Shaping a nanobody against an SCP2 domain protein

The starting design is a nanobody of 116 residues with no well-defined modelled position on its target, an SCP2 domain-containing protein from a Gemmatimonadota bacterium. Every structure and outcome here is computed rather than measured.

Target sequence: MLQVLSLRGLLEAIAPELTERLRKAKQATGEIGLRVRGETVGLAWDGERLTVGEGKGDWVEIGQDGVMKMVLGLVPVEQVVEGEREDVAMLRAAFPVQGTATGVWG

Starting nanobody: EVQLVESGGGLVQAGGSLRLFCAASGFTLSSYLSAWLRQAPGKRREWVALILSNGGTLYADSVKDRFTISRDNAKNTVSLQMNSLKPEDTAIYFCARRDEDYQLLWGQGTQVTVSS

Backbone model:
Amino acid sequence: MLQVLSLRGLLEAIAPELTERLRKAKQATGEIGLRVRGETVGLAWDGERLTVGEGKGDWVEIGQDGVMKMVLGLVPVEQVVEGEREDVAMLRAAFPVQGTATGVWG
Amino acid sequence: EVQLVESGGGLVQAGGSLRLFCAASGFTLSSYLSAWLRQAPGKRREWVALILSNGGTLYADSVKDRFTISRDNAKNTVSLQMNSLKPEDTAIYFCARRDEDYQLLWGQGTQVTVSS
């Protein structure tokens, strides 16, 4: 059984899902780094595939709890990115908000 | 109809163990990301553990090395083994999953109470 131990490992594992969302959204090419507790992982979108790498360019800070909320779609990306960043369109497209339950909700 | 039903909660002494189960109906769990969330009284709902469709797992720092998420594809269940329980782990635990339309579904939850 594979254990995901890092931000990079998590993003690599879900990269195919993120690629599909970015492709359907026809997202403009770009790249952005995610920094969580000092670890930076880069997301590079070339219009066809999302590549996970070392994050050598611009980046946004996200708390560890925030990154999981983003991955699970619990809140908008803007609520978990630290600072006032308006250049998160790629992240918004890759991590849309989810919150509508179709079953029992406690 | 799509449903998630949590079970296995209860009262346990600090240091003890519990195993929670999440039974899915109306869909195949292995096709989706699944997670355990929890909500303590007066606090926001927080994530605990997740398991990806490919079997990869990730844990919140507060439960790392104490909790283990696993999936039984034959039974269409996800479980959470909780060891070395602390009073801080007291919460309602929810099983959640994310489908191909990126909607998040939760169950009713199961109460876990850890006494000191």
């Amino acid at each position: 059984m594979l254990q995901v131990l890092s931000l990079r490992g998590l993003l690599e594992a879900i990269a195919p899902e993120l690629t599909e969302r970015l492709r359907k959204a026809k997202q403009a090419t770009g790249e952005i780094g995610l920094r969580v507790r000092g670890e930076t992982v880069g997301l590079a979108w070339d219009g066809e595939r999302l590549t996970v790498g070392e994050g050598k360019g611009d980046w946004v800070e996200i708390g560890q709890d925030g990154v999981m909320k983003m991955v699970l779609g619990l809140v908008p990306v803007e609520q978990v990115v630290e600072g006032e960043r308006e250049d998160v369109a790629m992240l918004r497209a890759a991590f849309p908000v989810q919150g509508t339950a179709t079953g029992v909700w406690g | 109809e799509v449903q998630l039903v949590e079970s296995g909660g209860g009262l346990v002494q600090a240091g003890g163990s519990l195993r929670l189960f999440c039974a899915a109906s109306g869909f195949t769990l292995s096709s989706y990301l699944s997670a355990w969330l929890r909500q303590a009284p007066g606090k926001r709902r927080e994530w605990v553990a997740l398991i990806l469709s490919n079997g990869g797992t990730l844990y919140a720092d507060s439960v790392k090395d104490r909790f283990t998420i696993s999936r039984d594809n034959a039974k269409n269940t996800v479980s959470l083994q909780m060891n070395s329980l602390k009073p801080e782990d007291t919460a309602i635990y929810f099983c959640a999953r994310r489908d191909e339309d990126y909607q998040l579904l939760w169950g009713q939850g199961t109460q876990v109470t850890v006494s000191s």

Residues are numbered sequentially along each chain, without an antibody numbering scheme. Each design applies one or more swaps to the parent, the best binder so far. Residues belong to the binder unless identified as the target's.

The first design, D101F, replaces an acidic CDR3 residue that has no defined partner. The swap is predicted to leave binding essentially unchanged. Phe101 finds no steady contact, so its ring apparently has nothing to cover.

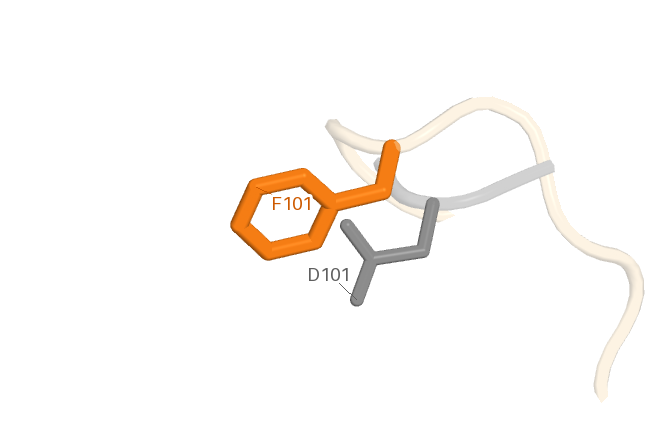
D101F, with the old side chain gray and the new one orange; target residues, blue in the close-ups, are too distant to draw here. In every panel, a dashed line is a polar contact in that particular model; some don't hold up in repeat predictions, and the text doesn't count them.

Y102W enlarges the neighboring aromatic residue, also without a known partner. The modelled interaction keeps about the strength of the parent's. Trp102 rests against the target's Arg21 and makes a backbone hydrogen bond to its Gln98, but these contacts bring no clear gain.

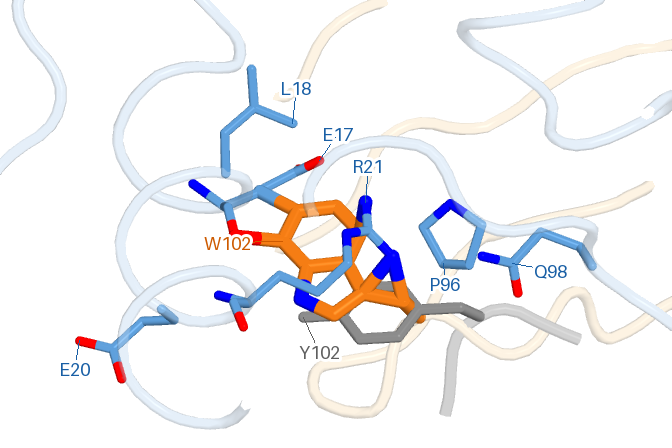
Y102W near the target's Glu17, Arg21 and Gln98.

R98E+D101R reverses the charges of two CDR3 residues, neither with a settled contact. This binder is predicted to engage the target less tightly than the parent does. It has no reliable pose either, so contacts cannot explain the loss.

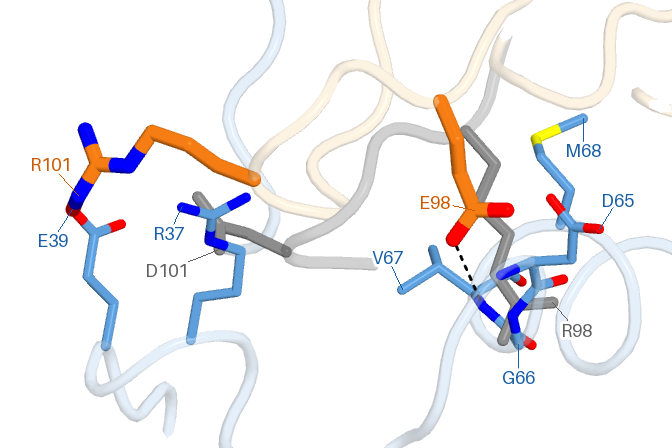
R98E+D101R near the target's Arg37, Asp65 and Met68, with the old binder laid onto the new pose.

Y102N trades the still unplaced Tyr102 for a small amide. Predicted binding is about the same, and the pose remains undefined. The starting design stays the parent.

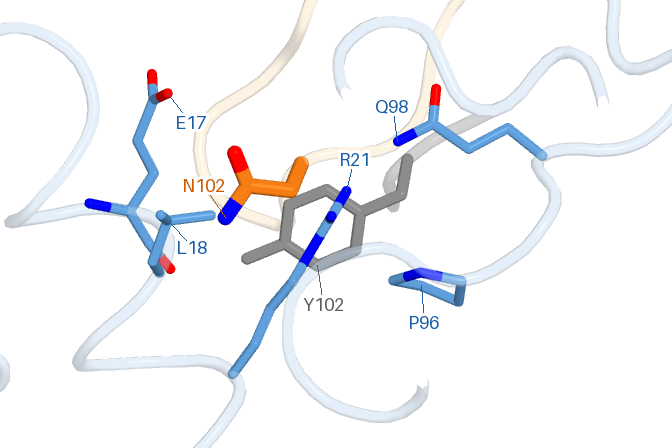
Y102N near the target's Glu17, Arg21 and Gln98.

T57I replaces a CDR2 threonine, likewise without a defined contact. The computed interaction gains strength over the parent's. The binder now settles into a pose, with Ile57 against the target's Leu2 and its backbone hydrogen-bonded to the backbone of target Gln3 and Leu5. Isoleucine favors an extended chain and adds nonpolar surface, which probably helps CDR2 pair like a strand with the target's N-terminal segment. This design becomes the parent.

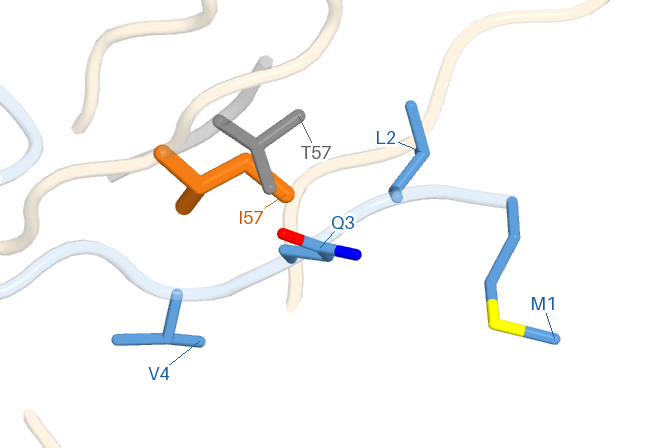
T57I beside target residues Met1 to Val4.

R98W+Y102M alters two residues that now lie in the interface. Arg98 forms a salt bridge with the target's Glu17 and touches its Leu72, while Tyr102 lies against target residues including Arg21, Phe95 and Pro96. Both hydrogen-bond to the backbone of target Val71. The variant is predicted to engage far less tightly than the parent, and its pose dissolves. Losing the charge pair and those hydrogen bonds is a plausible cause, though neither swap can be blamed alone.

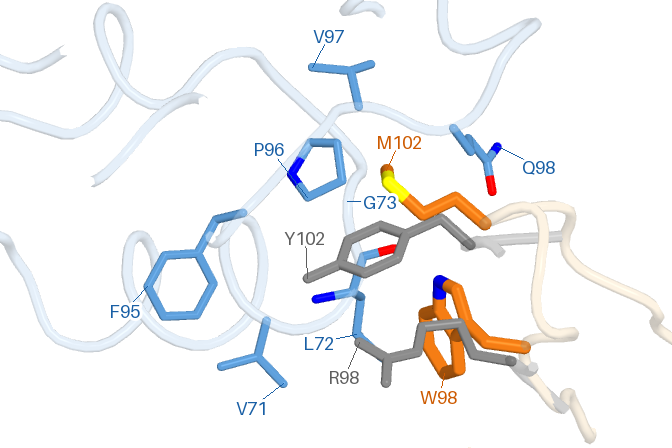
R98W+Y102M near the target's Val71, Leu72 and Phe95, with the variant laid onto the parent's pose.

L33H+N54W changes two lightly engaged residues: Leu33 grazes the target's Val71 and Leu72, and Asn54 brushes its Ala13. The pair is predicted to weaken binding greatly. Again no reliable pose survives. A polar ring beside nonpolar residues or a bulky one in limited space could be responsible.

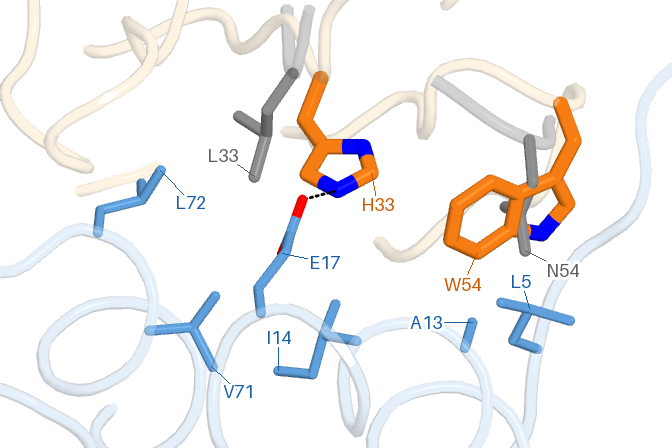
L33H+N54W near the target's Ala13, Val71 and Leu72.

L50N+R98K replaces Leu50, which touches the target's Met68, and Arg98, the partner of target Glu17. The modelled interaction gains strength over the parent's. Asn50 still meets Met68, and Lys98 keeps the salt bridge and the hydrogen bond to target Val71 while also packing against Glu17. The pose shifts: Leu52 moves from the target's Ile14 to its Leu5, and Tyr102 loses its hydrogen bond to Val71. The pair may allow a better overall fit, and both swaps are carried forward.

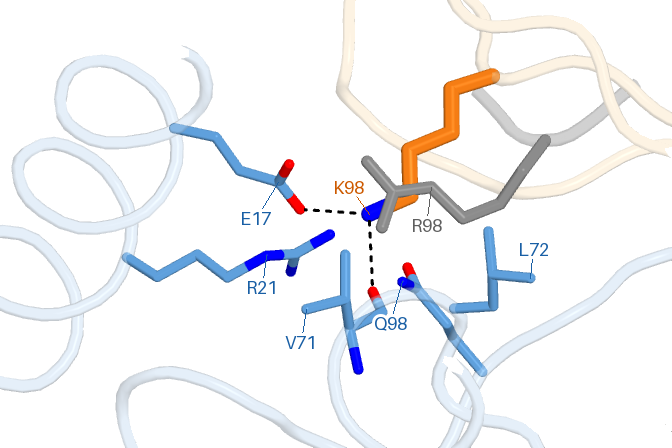
The R98K swap of L50N+R98K, near the target's Glu17, Arg21 and Val71.

L104Y+L105H replaces CDR3 leucines that touch the target's Leu72 and Thr100, respectively. This binder is expected to engage much less tightly than the parent. Tyr104 keeps the Leu72 contact and reaches target Gln98, but His105 only skims Thr100, and Lys98 loses its hydrogen bond to target Val71. The more polar rings may displace the loop.

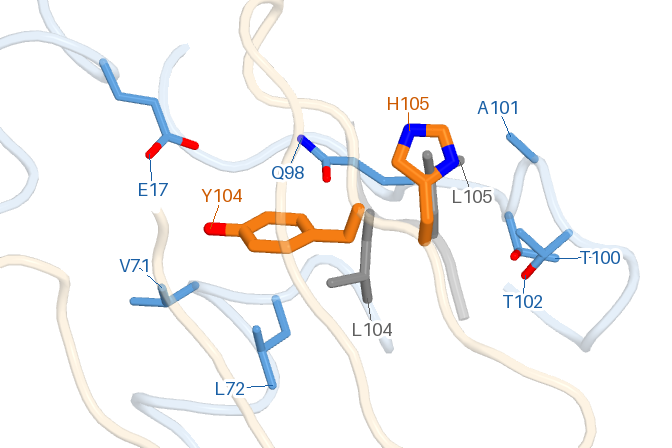
L104Y+L105H near the target's Leu72, Gln98 and Thr100.

L58F enlarges a CDR2 residue lying against the target's Leu5, Leu10 and Met68. Predicted binding barely changes. Phe58 touches the same residues, and gains elsewhere come with losses, suggesting that extra bulk here is tolerated but unrewarded. The parent is retained.

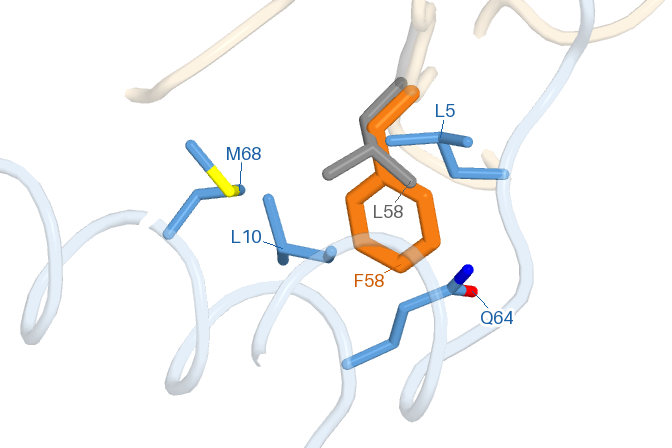
L58F among the target's Leu5, Leu10 and Met68.

L52F+L58N changes that same Leu58 together with Leu52, which touches the target's Leu5 and Leu10. The computed interaction is far stronger than the parent's. Phe52 spans the target's Leu5, Ala13 and Ile14, while Asn58 hydrogen-bonds to the backbone of Leu5 and still touches Leu10. Tyr32 gains a hydrogen bond to target Glu17, and Leu33 moves from target Leu72 to Met68. A ring covering nonpolar surface and an amide satisfying a backbone group are both plausible contributors, but their shares are unknown. This design becomes the parent.

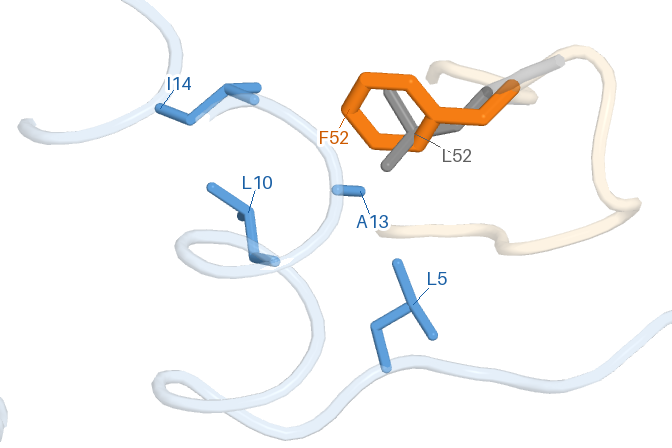
The L52F swap of L52F+L58N, near the target's Leu5, Ala13 and Ile14.

N50L+K98R restores two original residues. In the parent, Asn50 touches the target's Met68, and Lys98 packs against and pairs with its Glu17. The reverted binder is predicted to engage far less tightly. Arg98 keeps the salt bridge, but Leu50 meets target Leu72 instead of Met68, Tyr32 loses Glu17, and Leu33 loses Met68. Positive charge alone seems insufficient: the Asn50 and Lys98 pair probably also positions CDR1.

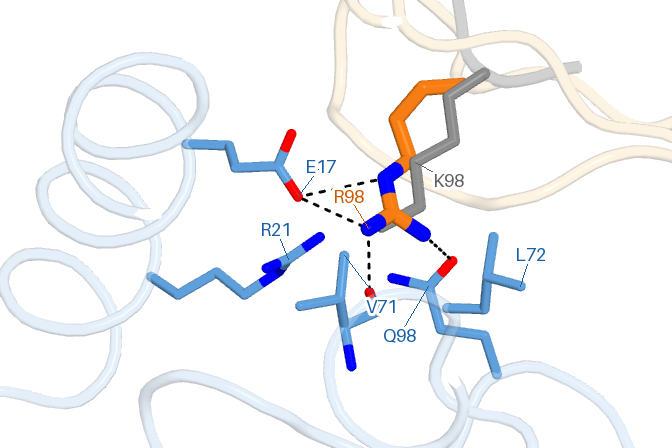
The K98R swap of N50L+K98R, near the target's Glu17, Arg21 and Val71.

Q103N shortens a CDR3 side chain with no steady target contact. Binding is predicted to stay about the same. Asn103 is equally unengaged, which likely explains the indifference.

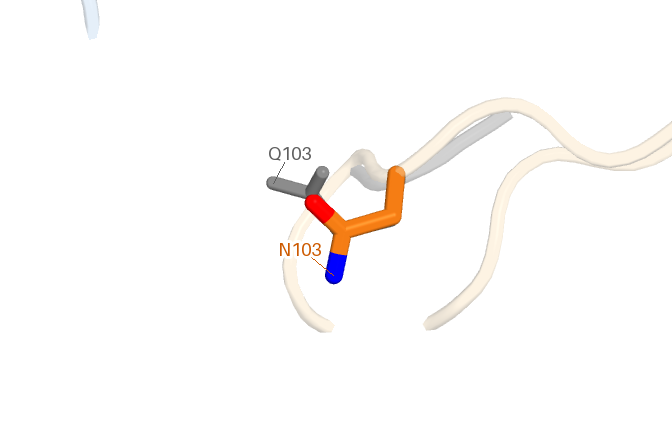
Q103N, with no target residue close enough to draw.

S34I enlarges a CDR1 residue that also lacks a lasting contact. The modelled interaction loses strength against the parent's. Ile34 does not engage the target, yet its neighbors Tyr32 and Leu33 lose their contacts with target Glu17 and Met68. The added bulk probably acts indirectly, by reshaping the loop.

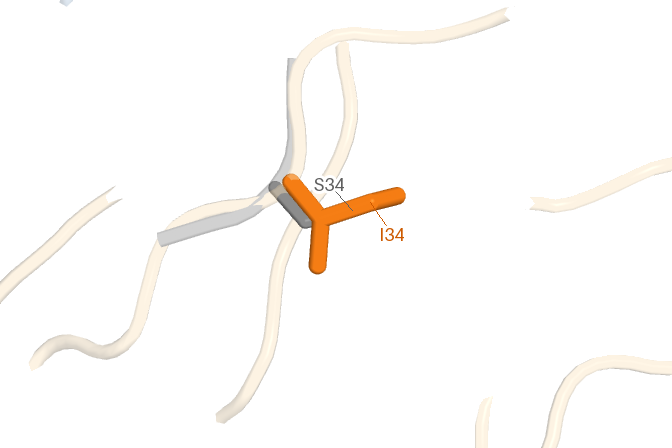
S34I, with no target residue close enough to draw.

L29F changes another CDR1 residue without a steady partner. This binder is expected to engage about as tightly as the parent. Phe29 stays out of the interface, although the binder's Trp106 trades target Leu74 for target Trp105.

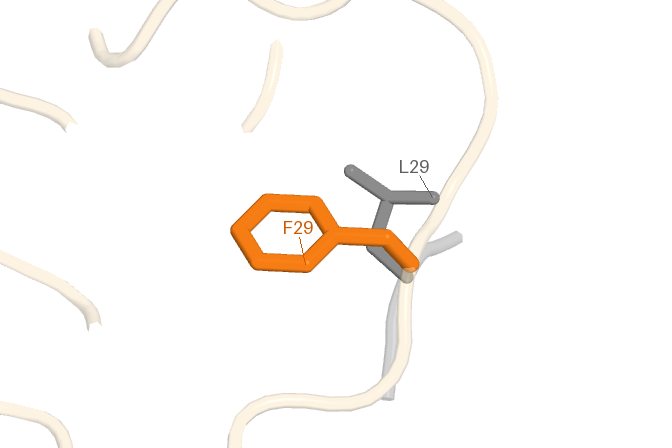
L29F, with no target residue close enough to draw.

L29F+Q103N combines those two swaps at positions clear of the target. Predicted binding is again nearly unchanged. Neither new residue makes a steady contact, and Asp61 loses a hydrogen bond to target Gln64 at little apparent cost.

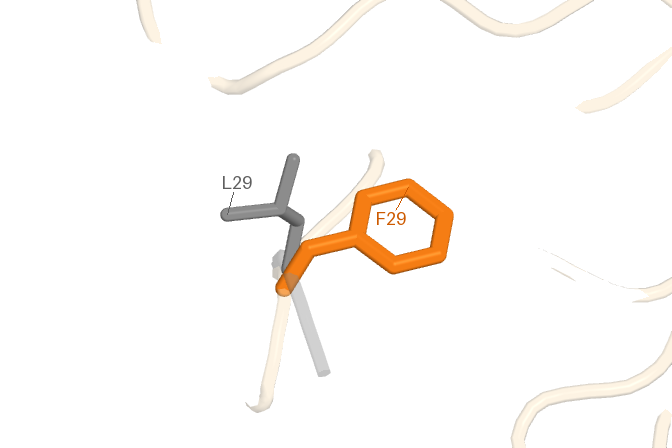
The L29F swap of L29F+Q103N, with no target residue close enough to draw.

I51T+Y102E replaces Ile51, which touches the target's Leu2, and Tyr102, which lies against its Glu17 and Glu20. The computed interaction is far weaker than the parent's. Glu102 gains a salt bridge with target Arg21, but Thr51 loses Leu2, and Leu33 loses target Met68. Lost nonpolar contact and an acid placed beside Glu17 may outweigh the new charge pair.

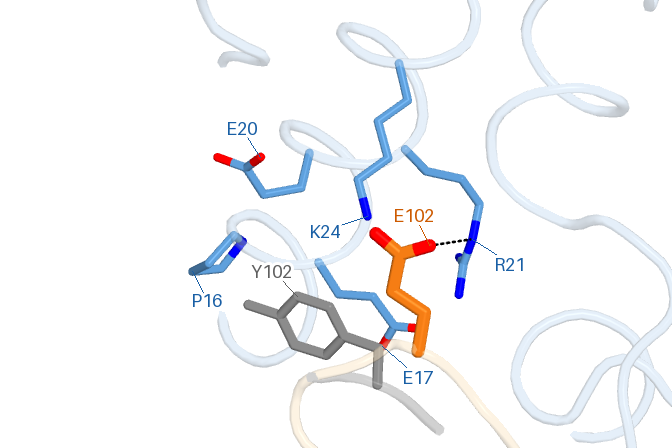
The Y102E swap of I51T+Y102E, near the target's Glu17, Glu20 and Arg21.

The best design overall carries L50N+L52F+T57I+L58N+R98K. It has a confidently modelled interface and is predicted to bind far better than the starting design.

Final nanobody: EVQLVESGGGLVQAGGSLRLFCAASGFTLSSYLSAWLRQAPGKRREWVANIFSNGGINYADSVKDRFTISRDNAKNTVSLQMNSLKPEDTAIYFCARKDEDYQLLWGQGTQVTVSS

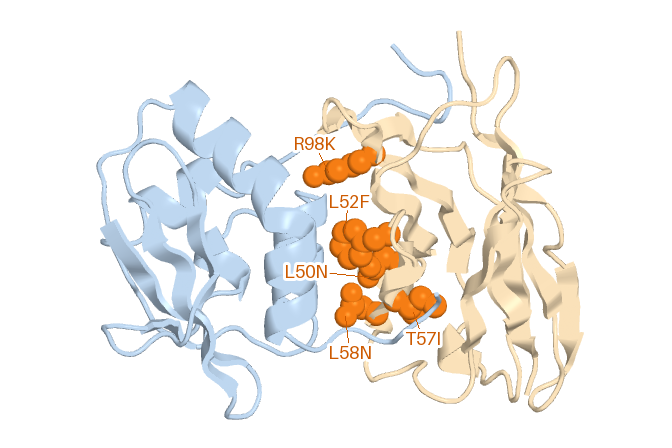
The final complex, with the target pale blue, the binder pale orange and side chains that differ from the start as orange spheres.

The predictions favor a CDR2 that pairs with the target's N-terminal backbone through Gly55 and Ile57, with nonpolar side chains at 51 and 57 covering target Leu2. Ile57 is the only gain traced to a single swap. An aromatic ring at 52, over the target's Leu5, Ala13 and Ile14, is favored together with a small amide at 58 that bonds to the backbone of Leu5.

At the target's Glu17, the models prefer Lys98 for the salt bridge, combined with Asn50 against target Met68, while Tyr32 and Tyr102 lie against the same glutamate. Leu33, Ala35, Leu37, Trp47 and Trp106 cover the nonpolar patch formed by the target's Met68, Leu72 and Leu74.

The predictions disfavor bulk at 34 and a return to Leu50 with Arg98. Designs that remove the positive charge at 98, put an acid at 102, add bulk at 54, or place more polar residues at 33, 51, 104 and 105 also fare poorly, though each of these changes appears only in a pair. The swaps at 29 and 103, which make no steady target contact, offer no predicted gain.